The target is an archaeal methylated-DNA--protein-cysteine methyltransferase.

Target sequence: MASLRERLGSSMEVGIRAITTPLGRMIVAASEEGVCRLEWSGEPENESMVGRHHVKTAKEWVKAFFQKRKAPVPVLDIGSLTAFQRKVLGTLPEVAPFGEVISYGNLALAAGYENSSRAVGSVMAGNPWALLIPCHRVVRRDGALGNYSGCNGSETKAWLLKHEGRKLELDLRLAR

Starting nanobody, numbered sequentially along the chain: EVQLVESGGGLVQAGGSLRLSCVASGIDLADDWLAWYRQPPGNERDWVATIFEDWTLDADSVKGRFTVSRDNAKNTLYLQMNSLEPEDTATYYCWDFDHDIWGQGTLVTVSS

Structure prediction before any mutation:
Amino acid sequence: MASLRERLGSSMEVGIRAITTPLGRMIVAASEEGVCRLEWSGEPENESMVGRHHVKTAKEWVKAFFQKRKAPVPVLDIGSLTAFQRKVLGTLPEVAPFGEVISYGNLALAAGYENSSRAVGSVMAGNPWALLIPCHRVVRRDGALGNYSGCNGSETKAWLLKHEGRKLELDLRLAR
Amino acid sequence: EVQLVESGGGLVQAGGSLRLSCVASGIDLADDWLAWYRQPPGNERDWVATIFEDWTLDADSVKGRFTVSRDNAKNTLYLQMNSLEPEDTATYYCWDFDHDIWGQGTLVTVSS
């Protein structure tokens, strides 16, 4: 099955802008409908002004993520997702909020599917919206990290999880 | 005025070492996300290494060879570069993510 990025990319008019982050370069691509991709990538910017409001919202959200702040979530352009992809990607933020993890199998069950861990893994690998749809929080049942499409693969995934856990520990200490 | 100033670059033979420094003025680096990026000739800036609190992460291309660190008392970020390769030739920039401030860069040239 072609990746979500491949199905969204070449036939749509999108504005593409880079986001420099502490963990490497990301790009955001947005149509007038919303953010089509937010991903770790060296892809060059383009000159299109399409979706510039959505790009701005995504940039601010990414900044807030690293600063452990809340920010408005950009509108996502979900036009080419299958029903299965929509359900899995939409369920993940609800069942694995910041600082928590879930297994591939439990995400499948939460999305209403049985024995679908491998298919969920494929959806995670093709996730168009890194960080926003937090595929880095999906781990194997035994706690092993699995793959990640970030610039350093599973090490970036481990770092993102550590970042999320460190804030929770600090907040608990400060609250006391 | 707020600025970050890199130093320590230069010409070095392959296999050699350099230590880069980034001194901040006008801002306090403590508790900030701090990163090194590099720009090879004719290419985009590439992420090198990041430090936040006591945690560090290095790009795969430099893992085991480069070490990022900081000294909050001196308001300075460091990059220790060992086992340098010609592919490490670039202008190296320090970046404070929280203040969105970049240094002017220091050139590292690794000769064979």
């Amino acid at each position: 099955m072609a990746s979500l990025r491949e199905r969204l990319g070449s036939s749509m008019e999108v504005g593409i802008r880079a986001i420099t982050t502490p963990l490497g370069r990301m790009i955001v691509a947005a149509s007038e409908e919303g953010v089509c991709r937010l991903e770790w990538s060296g892809e060059p910017e383009n000159e299109s002004m399409v979706g510039r409001h959505h790009v701005k919202t995504a940039k601010e959200w990414v900044k807030a993520f690293f600063q452990k702040r809340k920010a408005p979530v950009p509108v996502l352009d979900i036009g080419s997702l299958t029903a299965f992809q929509r359900k899995v990607l939409g369920t993940l933020p609800e069942v694995a909020p910041f600082g928590e993890v879930i297994s591939y199998g439990n995400l499948a069950l939460a999305a209403g599917y049985e024995n679908s861990s491998r298919a969920v893994g494929s959806v995670m690998a093709g996730n168009p919206w890194a960080l926003l749809i937090p595929c880095h929080r999906v781990v194997r049942r035994d706690g092993a990290l699995g793959n990640y499409s970030g610039c350093n693969g599973s090490e970036t995934k481990a770092w993102l999880l550590k970042h999320e856990g460190r804030k929770l520990e600090l907040d608990l200490r400060l609250a006391r | 005025e707020v600025q970050l100033v890199e130093s320590g670059g230069g010409l070095v033979q392959a296999g050699g070492s350099l230590r880069l420094s980034c001194v901040a003025s006008g801002i306090d680096l403590a508790d900030d996300w701090l990163a090194w990026y590099r720009q090879p000739p004719g290419n985009e800036r590439d992420w090198v290494a990041t430090i936040f609190e006591d945690w560090t992460l290095d790009a795969d291309s430099v893992k085991g060879r480069f070490t990022v660190s900081r000294d909050n008392a001196k308001n300075t970020l460091y990059l220790q570069m060992n086992s340098l390769e010609p592919e490490d030739t670039a202008t190296y920039y320090c970046w404070d993510f929280d203040h969105d401030i970049w240094g002017q860069g220091t050139l590292v040239t690794v000769s064979s």

All structures here were predicted, and every outcome reflects how a modelled interface scored rather than any measurement of binding.

## Variant 1: positions 52 and 55

In the binder's CDR2, Phe52 was mutated to His and Trp55 to Asn. Both rings had rested on the target's helical Trp159, and Trp55 also reached target Lys162. The variant scored above the starting design and became the parent. His52 only grazed Trp159, while Asn55 kept the old tryptophan's partners. Smaller, polar residues may suit this partly charged surface, though neither mutation could be credited alone.

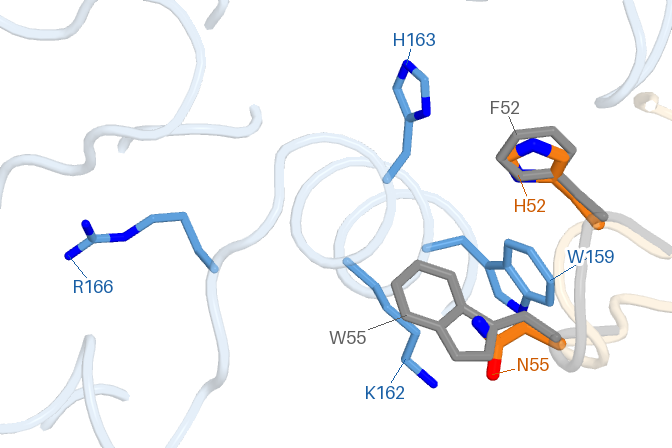
Phe52 to His and Trp55 to Asn near Trp159, Lys162 and His163, with old side chains gray, new ones orange and target residues blue. These views use one predicted model apiece and draw its polar contacts as dashes; the text goes by what most predictions agree on, which may be fewer bonds.

## Variant 2: positions 59 and 97

Ala59 to Gln in CDR2 came with Phe97 to Ala in CDR3. Ala59 had brushed target Asn152, and Phe97 had lain against target Pro22, Lys63 and Phe66. This pair scored far below the parent. Gln59 stayed peripheral, Ala97 reached only Pro22, and binder Trp33 lost its hydrogen bond to the Phe66 backbone. Removing the ring that bridged the target's Pro22 loop and Phe66 helix was the likelier cause.

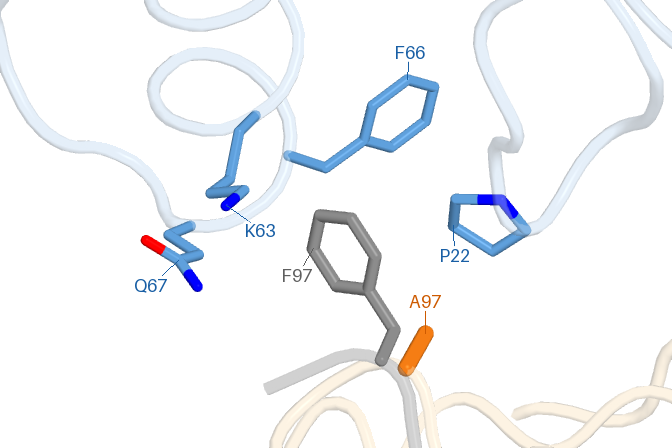
Phe97 to Ala, with target Pro22, Lys63, Phe66 and Gln67.

## Variant 3: positions 97 and 98

Here Phe97 went to Gly and Asp98 to Thr, replacing the same ring and a CDR3 neighbor that had hydrogen-bonded to target Gln67. The result again scored far below the parent. Gly97 made no lasting contact, and Thr98 only skimmed Gln67. Lost nonpolar packing probably mattered, although the missing hydrogen bond and a more flexible loop could have contributed.

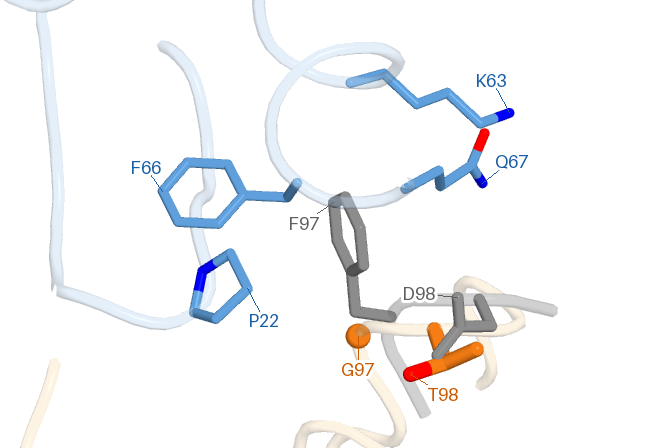
Phe97 to Gly and Asp98 to Thr, facing target Pro22, Lys63, Phe66 and Gln67.

## Variant 4: position 97

Phe97 to Trp enlarged the ring lying on target Pro22, Lys63 and Phe66. It scored below the parent. Trp97 kept those partners and added Gln67, but binder Trp33 lost its hydrogen bond to the Phe66 backbone. The indole may have been too bulky to settle without disturbing its neighbors.

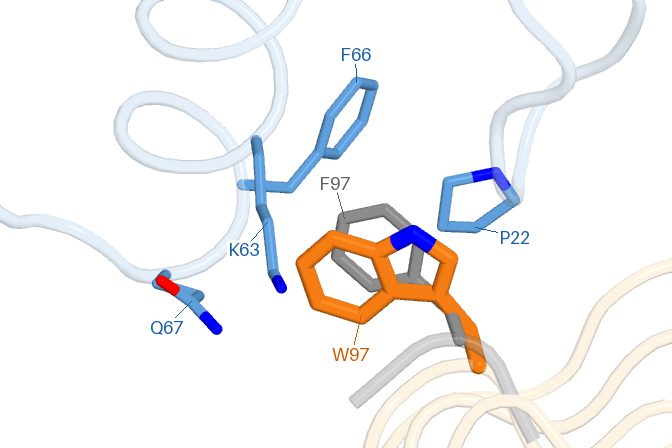
Phe97 to Trp beside target Pro22, Lys63, Phe66 and Gln67.

## Variant 5: position 58

Asp58 in CDR2, whose backbone hydrogen-bonded to target Asn152, was changed to Leu. The variant scored level with the parent, which was retained. Leu58 made the same bond, as expected of an interaction that needs no particular side chain.

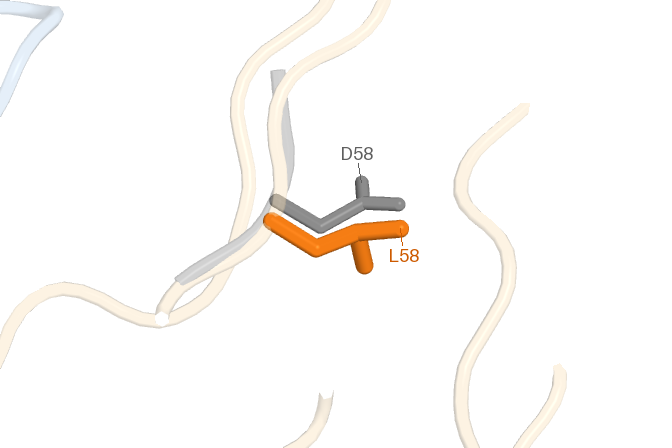
Asp58 to Leu, with no target residue near enough to be drawn.

## Variant 6: position 57

Leu57 to Glu put a charge where the CDR2 leucine had packed on target Glu155 and Trp159. This one scored below the parent. Glu57 touched target Leu23 and hydrogen-bonded to Asn152 and Thr156, but it left Trp159 and sat close to Glu155. Charge repulsion and lost hydrophobic contact probably outweighed the new bonds.

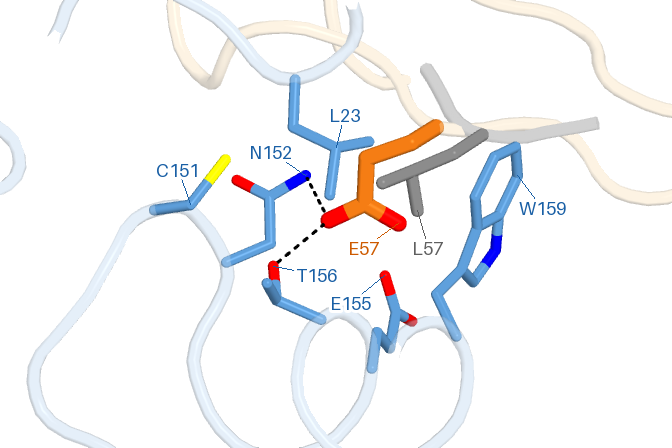
Leu57 to Glu among target Leu23, Asn152, Glu155, Thr156 and Trp159.

## Variant 7: positions 55 and 97

Asn55, against target Trp159 and Lys162, became Tyr, while Phe97, against target Pro22, Lys63 and Phe66, became Met. Together they scored about even with the parent and were not kept. Tyr55 retained the same partners, and Met97 held Pro22 and Phe66 while trading Lys63 for Gln67. A flexible hydrophobic chain could apparently stand in for the phenyl ring.

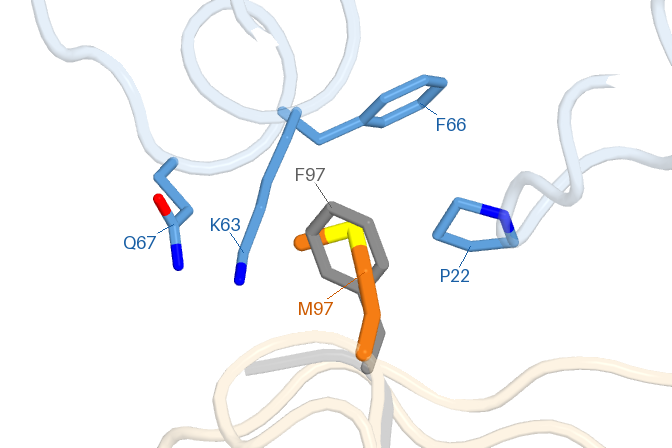
Phe97 to Met, with target Pro22, Lys63, Phe66 and Gln67.

## Variant 8: positions 57 and 97

Leu57 to Asn was combined with Phe97 to Pro, altering the residue on target Glu155 and Trp159 and the one spanning Pro22 and the Phe66 helix. The combination scored far below the parent. Asn57 still touched Trp159 and hydrogen-bonded to Asn152, but Pro97 reached only Pro22. A new salt bridge from binder Asp100 to target Lys63 did not compensate. Both mutations reduced nonpolar surface, so either may have been responsible.

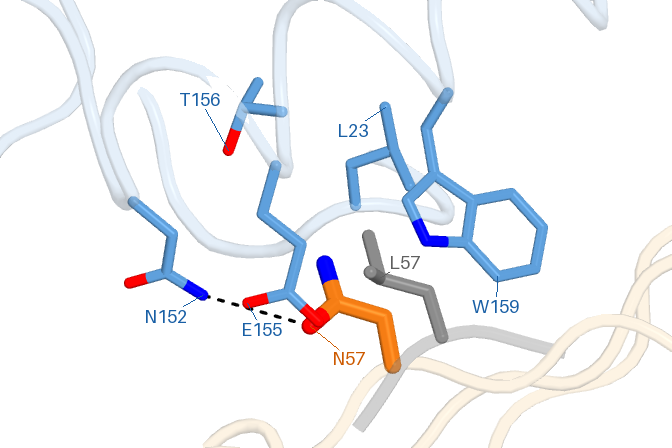
Leu57 to Asn near target Leu23, Asn152, Glu155, Thr156 and Trp159.

## Variant 9: positions 50 and 55

Thr50 went to Ser and Asn55 to Asp. Thr50, in CDR2, had packed on target Pro22 and hydrogen-bonded to its backbone, and Asn55 had lain on Trp159 and Lys162. The variant scored much like the parent, which stayed in place. Ser50 preserved the hydrogen bond without the packing, and Asp55 added a salt bridge to Lys162. Either both changes mattered little or they offset each other.

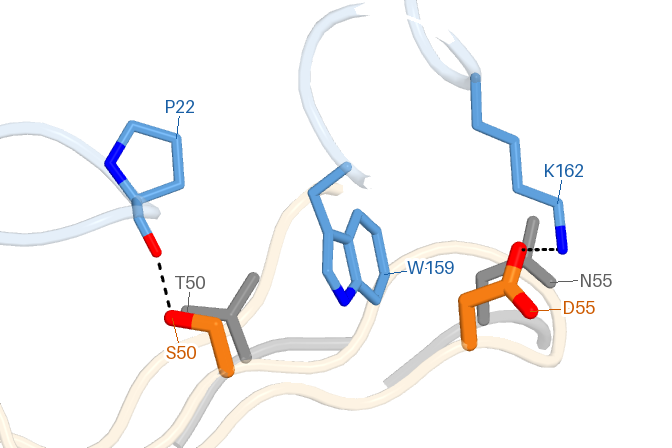
Thr50 to Ser and Asn55 to Asp, with target Pro22, Trp159 and Lys162.

## Variant 10: position 58

Asp58 to Asn removed the charge from the residue whose main chain bonded to target Asn152. It scored on a par with the parent and was set aside. The bond persisted, as it had with leucine, suggesting that this side chain contributed little.

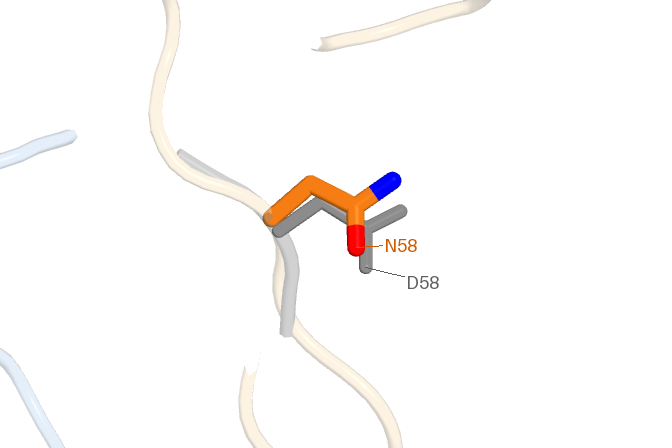
Asp58 to Asn, with no target residue close enough to show.

## Variant 11: positions 33 and 57

Trp33 in CDR1 was mutated to Asp, and Leu57 to Trp. Trp33 had contacted target Pro22, Phe66 and His163 and hydrogen-bonded to the Phe66 backbone, while Leu57 had rested on Glu155 and Trp159. This variant scored far below the parent. The complex could not be modelled reliably, so there were no contacts to interpret. A carboxylate beside nonpolar Pro22 and Phe66, or crowding at 57, would be plausible explanations.

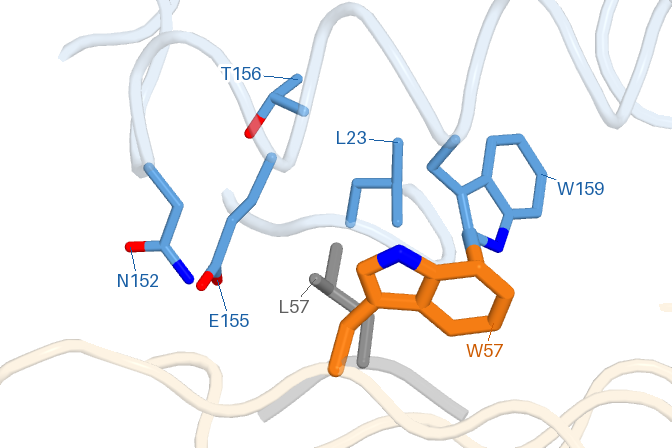
Leu57 to Trp, with target Leu23, Asn152, Glu155, Thr156 and Trp159.

## Variant 12: position 56

Thr56 in CDR2, hydrogen-bonded through its backbone to target Trp159, was replaced by Asp. The variant scored about the same as the parent and was not adopted. Asp56 lost the bond and hardly met Trp159, so that interaction seemed dispensable.

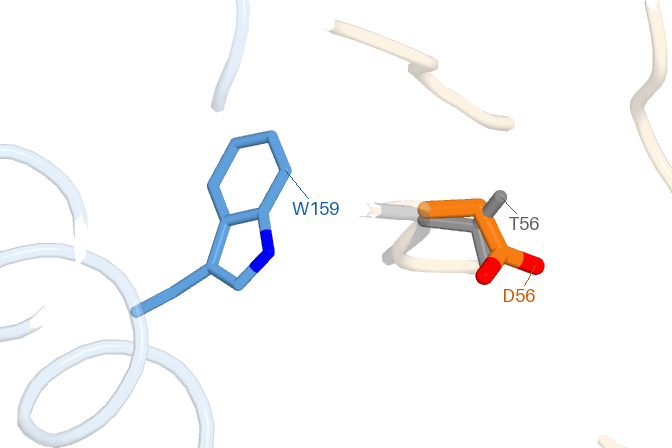
Thr56 to Asp beside target Trp159.

## Variant 13: positions 56 and 97

Thr56 to Ile accompanied Phe97 to Leu, changing the backbone partner of target Trp159 and the ring on target Pro22, Lys63 and Phe66. The pair scored level with the parent, which again remained. Ile56 kept the backbone bond, and Leu97 packed on Pro22 and Phe66. As with methionine, covering those nonpolar residues appeared more important than aromaticity.

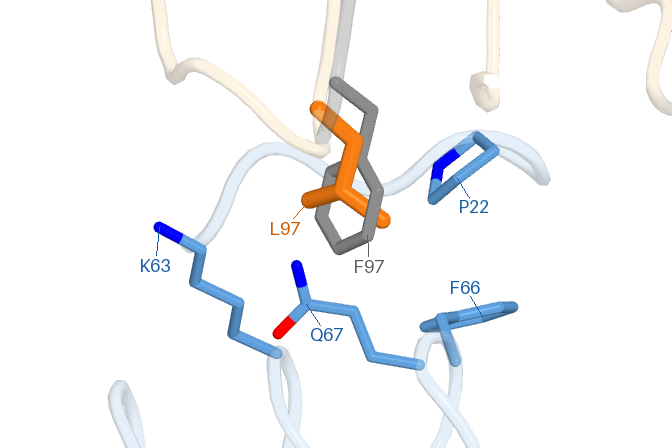
Phe97 to Leu, facing target Pro22, Lys63, Phe66 and Gln67.

## Variant 14: position 33

Trp33 to Ser removed the indole that touched target Pro22, Phe66 and His163 and bonded to the Phe66 backbone. It scored above the parent and took its place. Ser33 touched only Pro22, but the CDR2 contacts shifted. Binder Thr50 reached target Leu23, Asp54 formed a salt bridge with Lys162, and the backbone bond to Trp159 passed from Thr56 to Asn55. The tryptophan, for all its contacts, may have kept CDR2 from seating well.

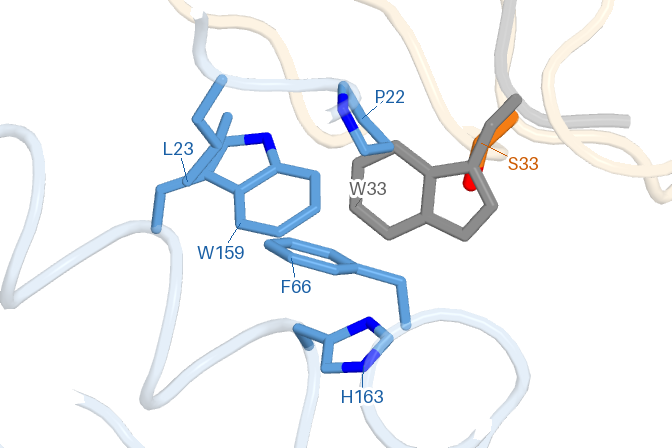
Trp33 to Ser among target Pro22, Leu23, Phe66, Trp159 and His163.

## Variant 15: position 59

Ala59, only just in contact with target Asn152, was mutated to Phe. The variant scored below its Ser33 parent. Phe59 was equally marginal at the interface, and binder Asp98 gained a hydrogen bond to target Gln67. The contacts did not explain the drop.

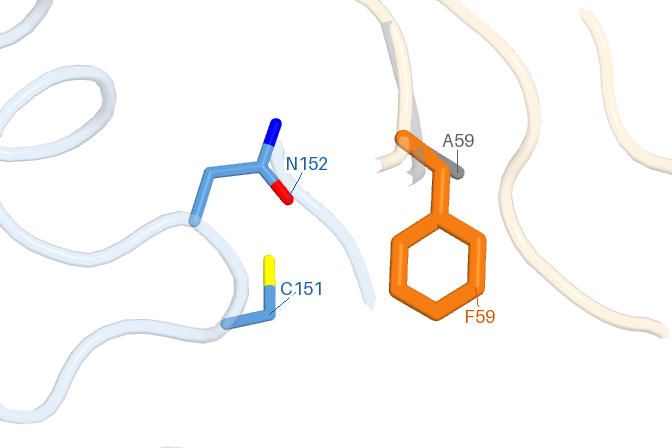
Ala59 to Phe near target Cys151 and Asn152.

## Variant 16: positions 50 and 55

Thr50 became Leu and Asn55 returned to Trp. Thr50 had bonded to the target's Pro22 backbone and packed on Pro22 and Leu23, while Asn55 now hydrogen-bonded to Trp159 and lay against it and Lys162. These mutations scored far below the parent. Leu50 extended to Trp159 but had no hydroxyl for the Pro22 bond, and Trp55 touched only Lys162. The salt bridge from binder Asp54 to Lys162 vanished too. Added bulk probably displaced CDR2, though the earlier tolerance of Tyr55 argued against blaming size at 55 alone.

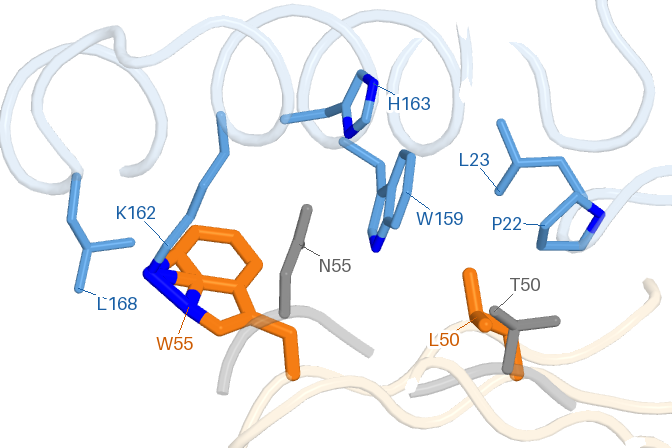
Thr50 to Leu and Asn55 to Trp, with target Pro22, Leu23, Trp159 and Lys162.

## Variant 17: positions 33 and 52

Ser33 to Ile was paired with His52 to Glu. Ser33 had touched only target Pro22, and His52 had lain at the fringe of Lys68, Trp159 and His163. The variant scored above the parent and was carried forward. Ile33 packed on both Pro22 and Phe66, while Glu52 formed a salt bridge with Lys68 and a hydrogen bond with His163. Asn55 gave up part of its hydrogen bonding to Trp159. Isoleucine plausibly restored nonpolar contact without tryptophan's bulk, and glutamate complemented a basic patch, but their contributions were not separated.

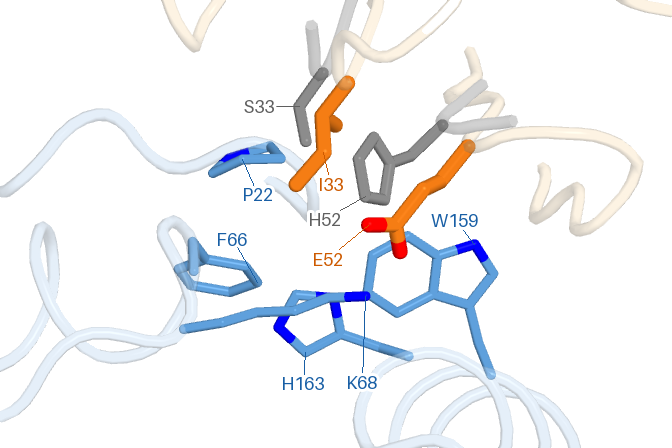
Ser33 to Ile and His52 to Glu, with target Pro22, Phe66, Lys68 and His163.

## The final design

Variant 17 was the best of the run. It carried Trp33 to Ile, Phe52 to Glu and Trp55 to Asn, and scored far above the starting design, with a confidently predicted interface.

Final sequence: EVQLVESGGGLVQAGGSLRLSCVASGIDLADDILAWYRQPPGNERDWVATIEEDNTLDADSVKGRFTVSRDNAKNTLYLQMNSLEPEDTATYYCWDFDHDIWGQGTLVTVSS

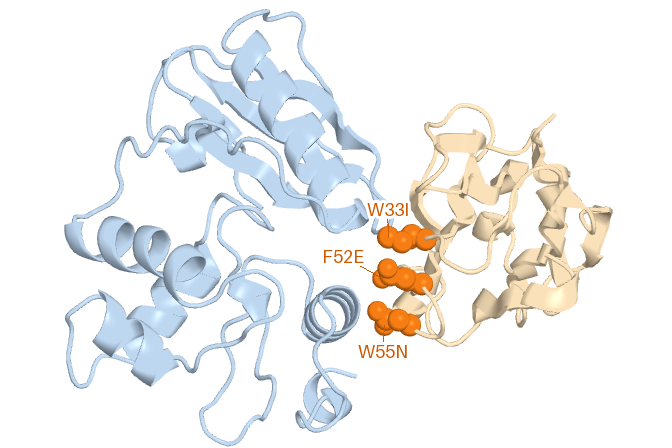
The final complex, with the target pale blue, the binder pale orange and side chains that differ from the start as orange spheres.

## What the target wants

The predictions favored nonpolar cover over the target's Pro22 and Phe66, supplied by binder Ile33 and Phe97. Leu or Met seemed acceptable at 97, whereas Trp and the variants carrying Ala, Gly or Pro scored lower. The target's Thr20 to Gly24 stretch was held by binder Tyr37, Trp47, Trp95 and Trp102, none of which was varied, and by Thr50, where a small hydroxyl side chain could bond to the Pro22 backbone.

Along the target's Trp159 helix, the models favored Leu at binder 57 and a compact polar residue at 55, although Tyr was tolerated there. Glu52 suited target Lys68 and His163, and binder Lys63 paired with target Glu155. Positions 56 and 58 accepted varied side chains. The predictions argued against an acid at 57 beside Glu155, Phe at 59, and tryptophan at 33, where more contacts did not mean a better modelled interface.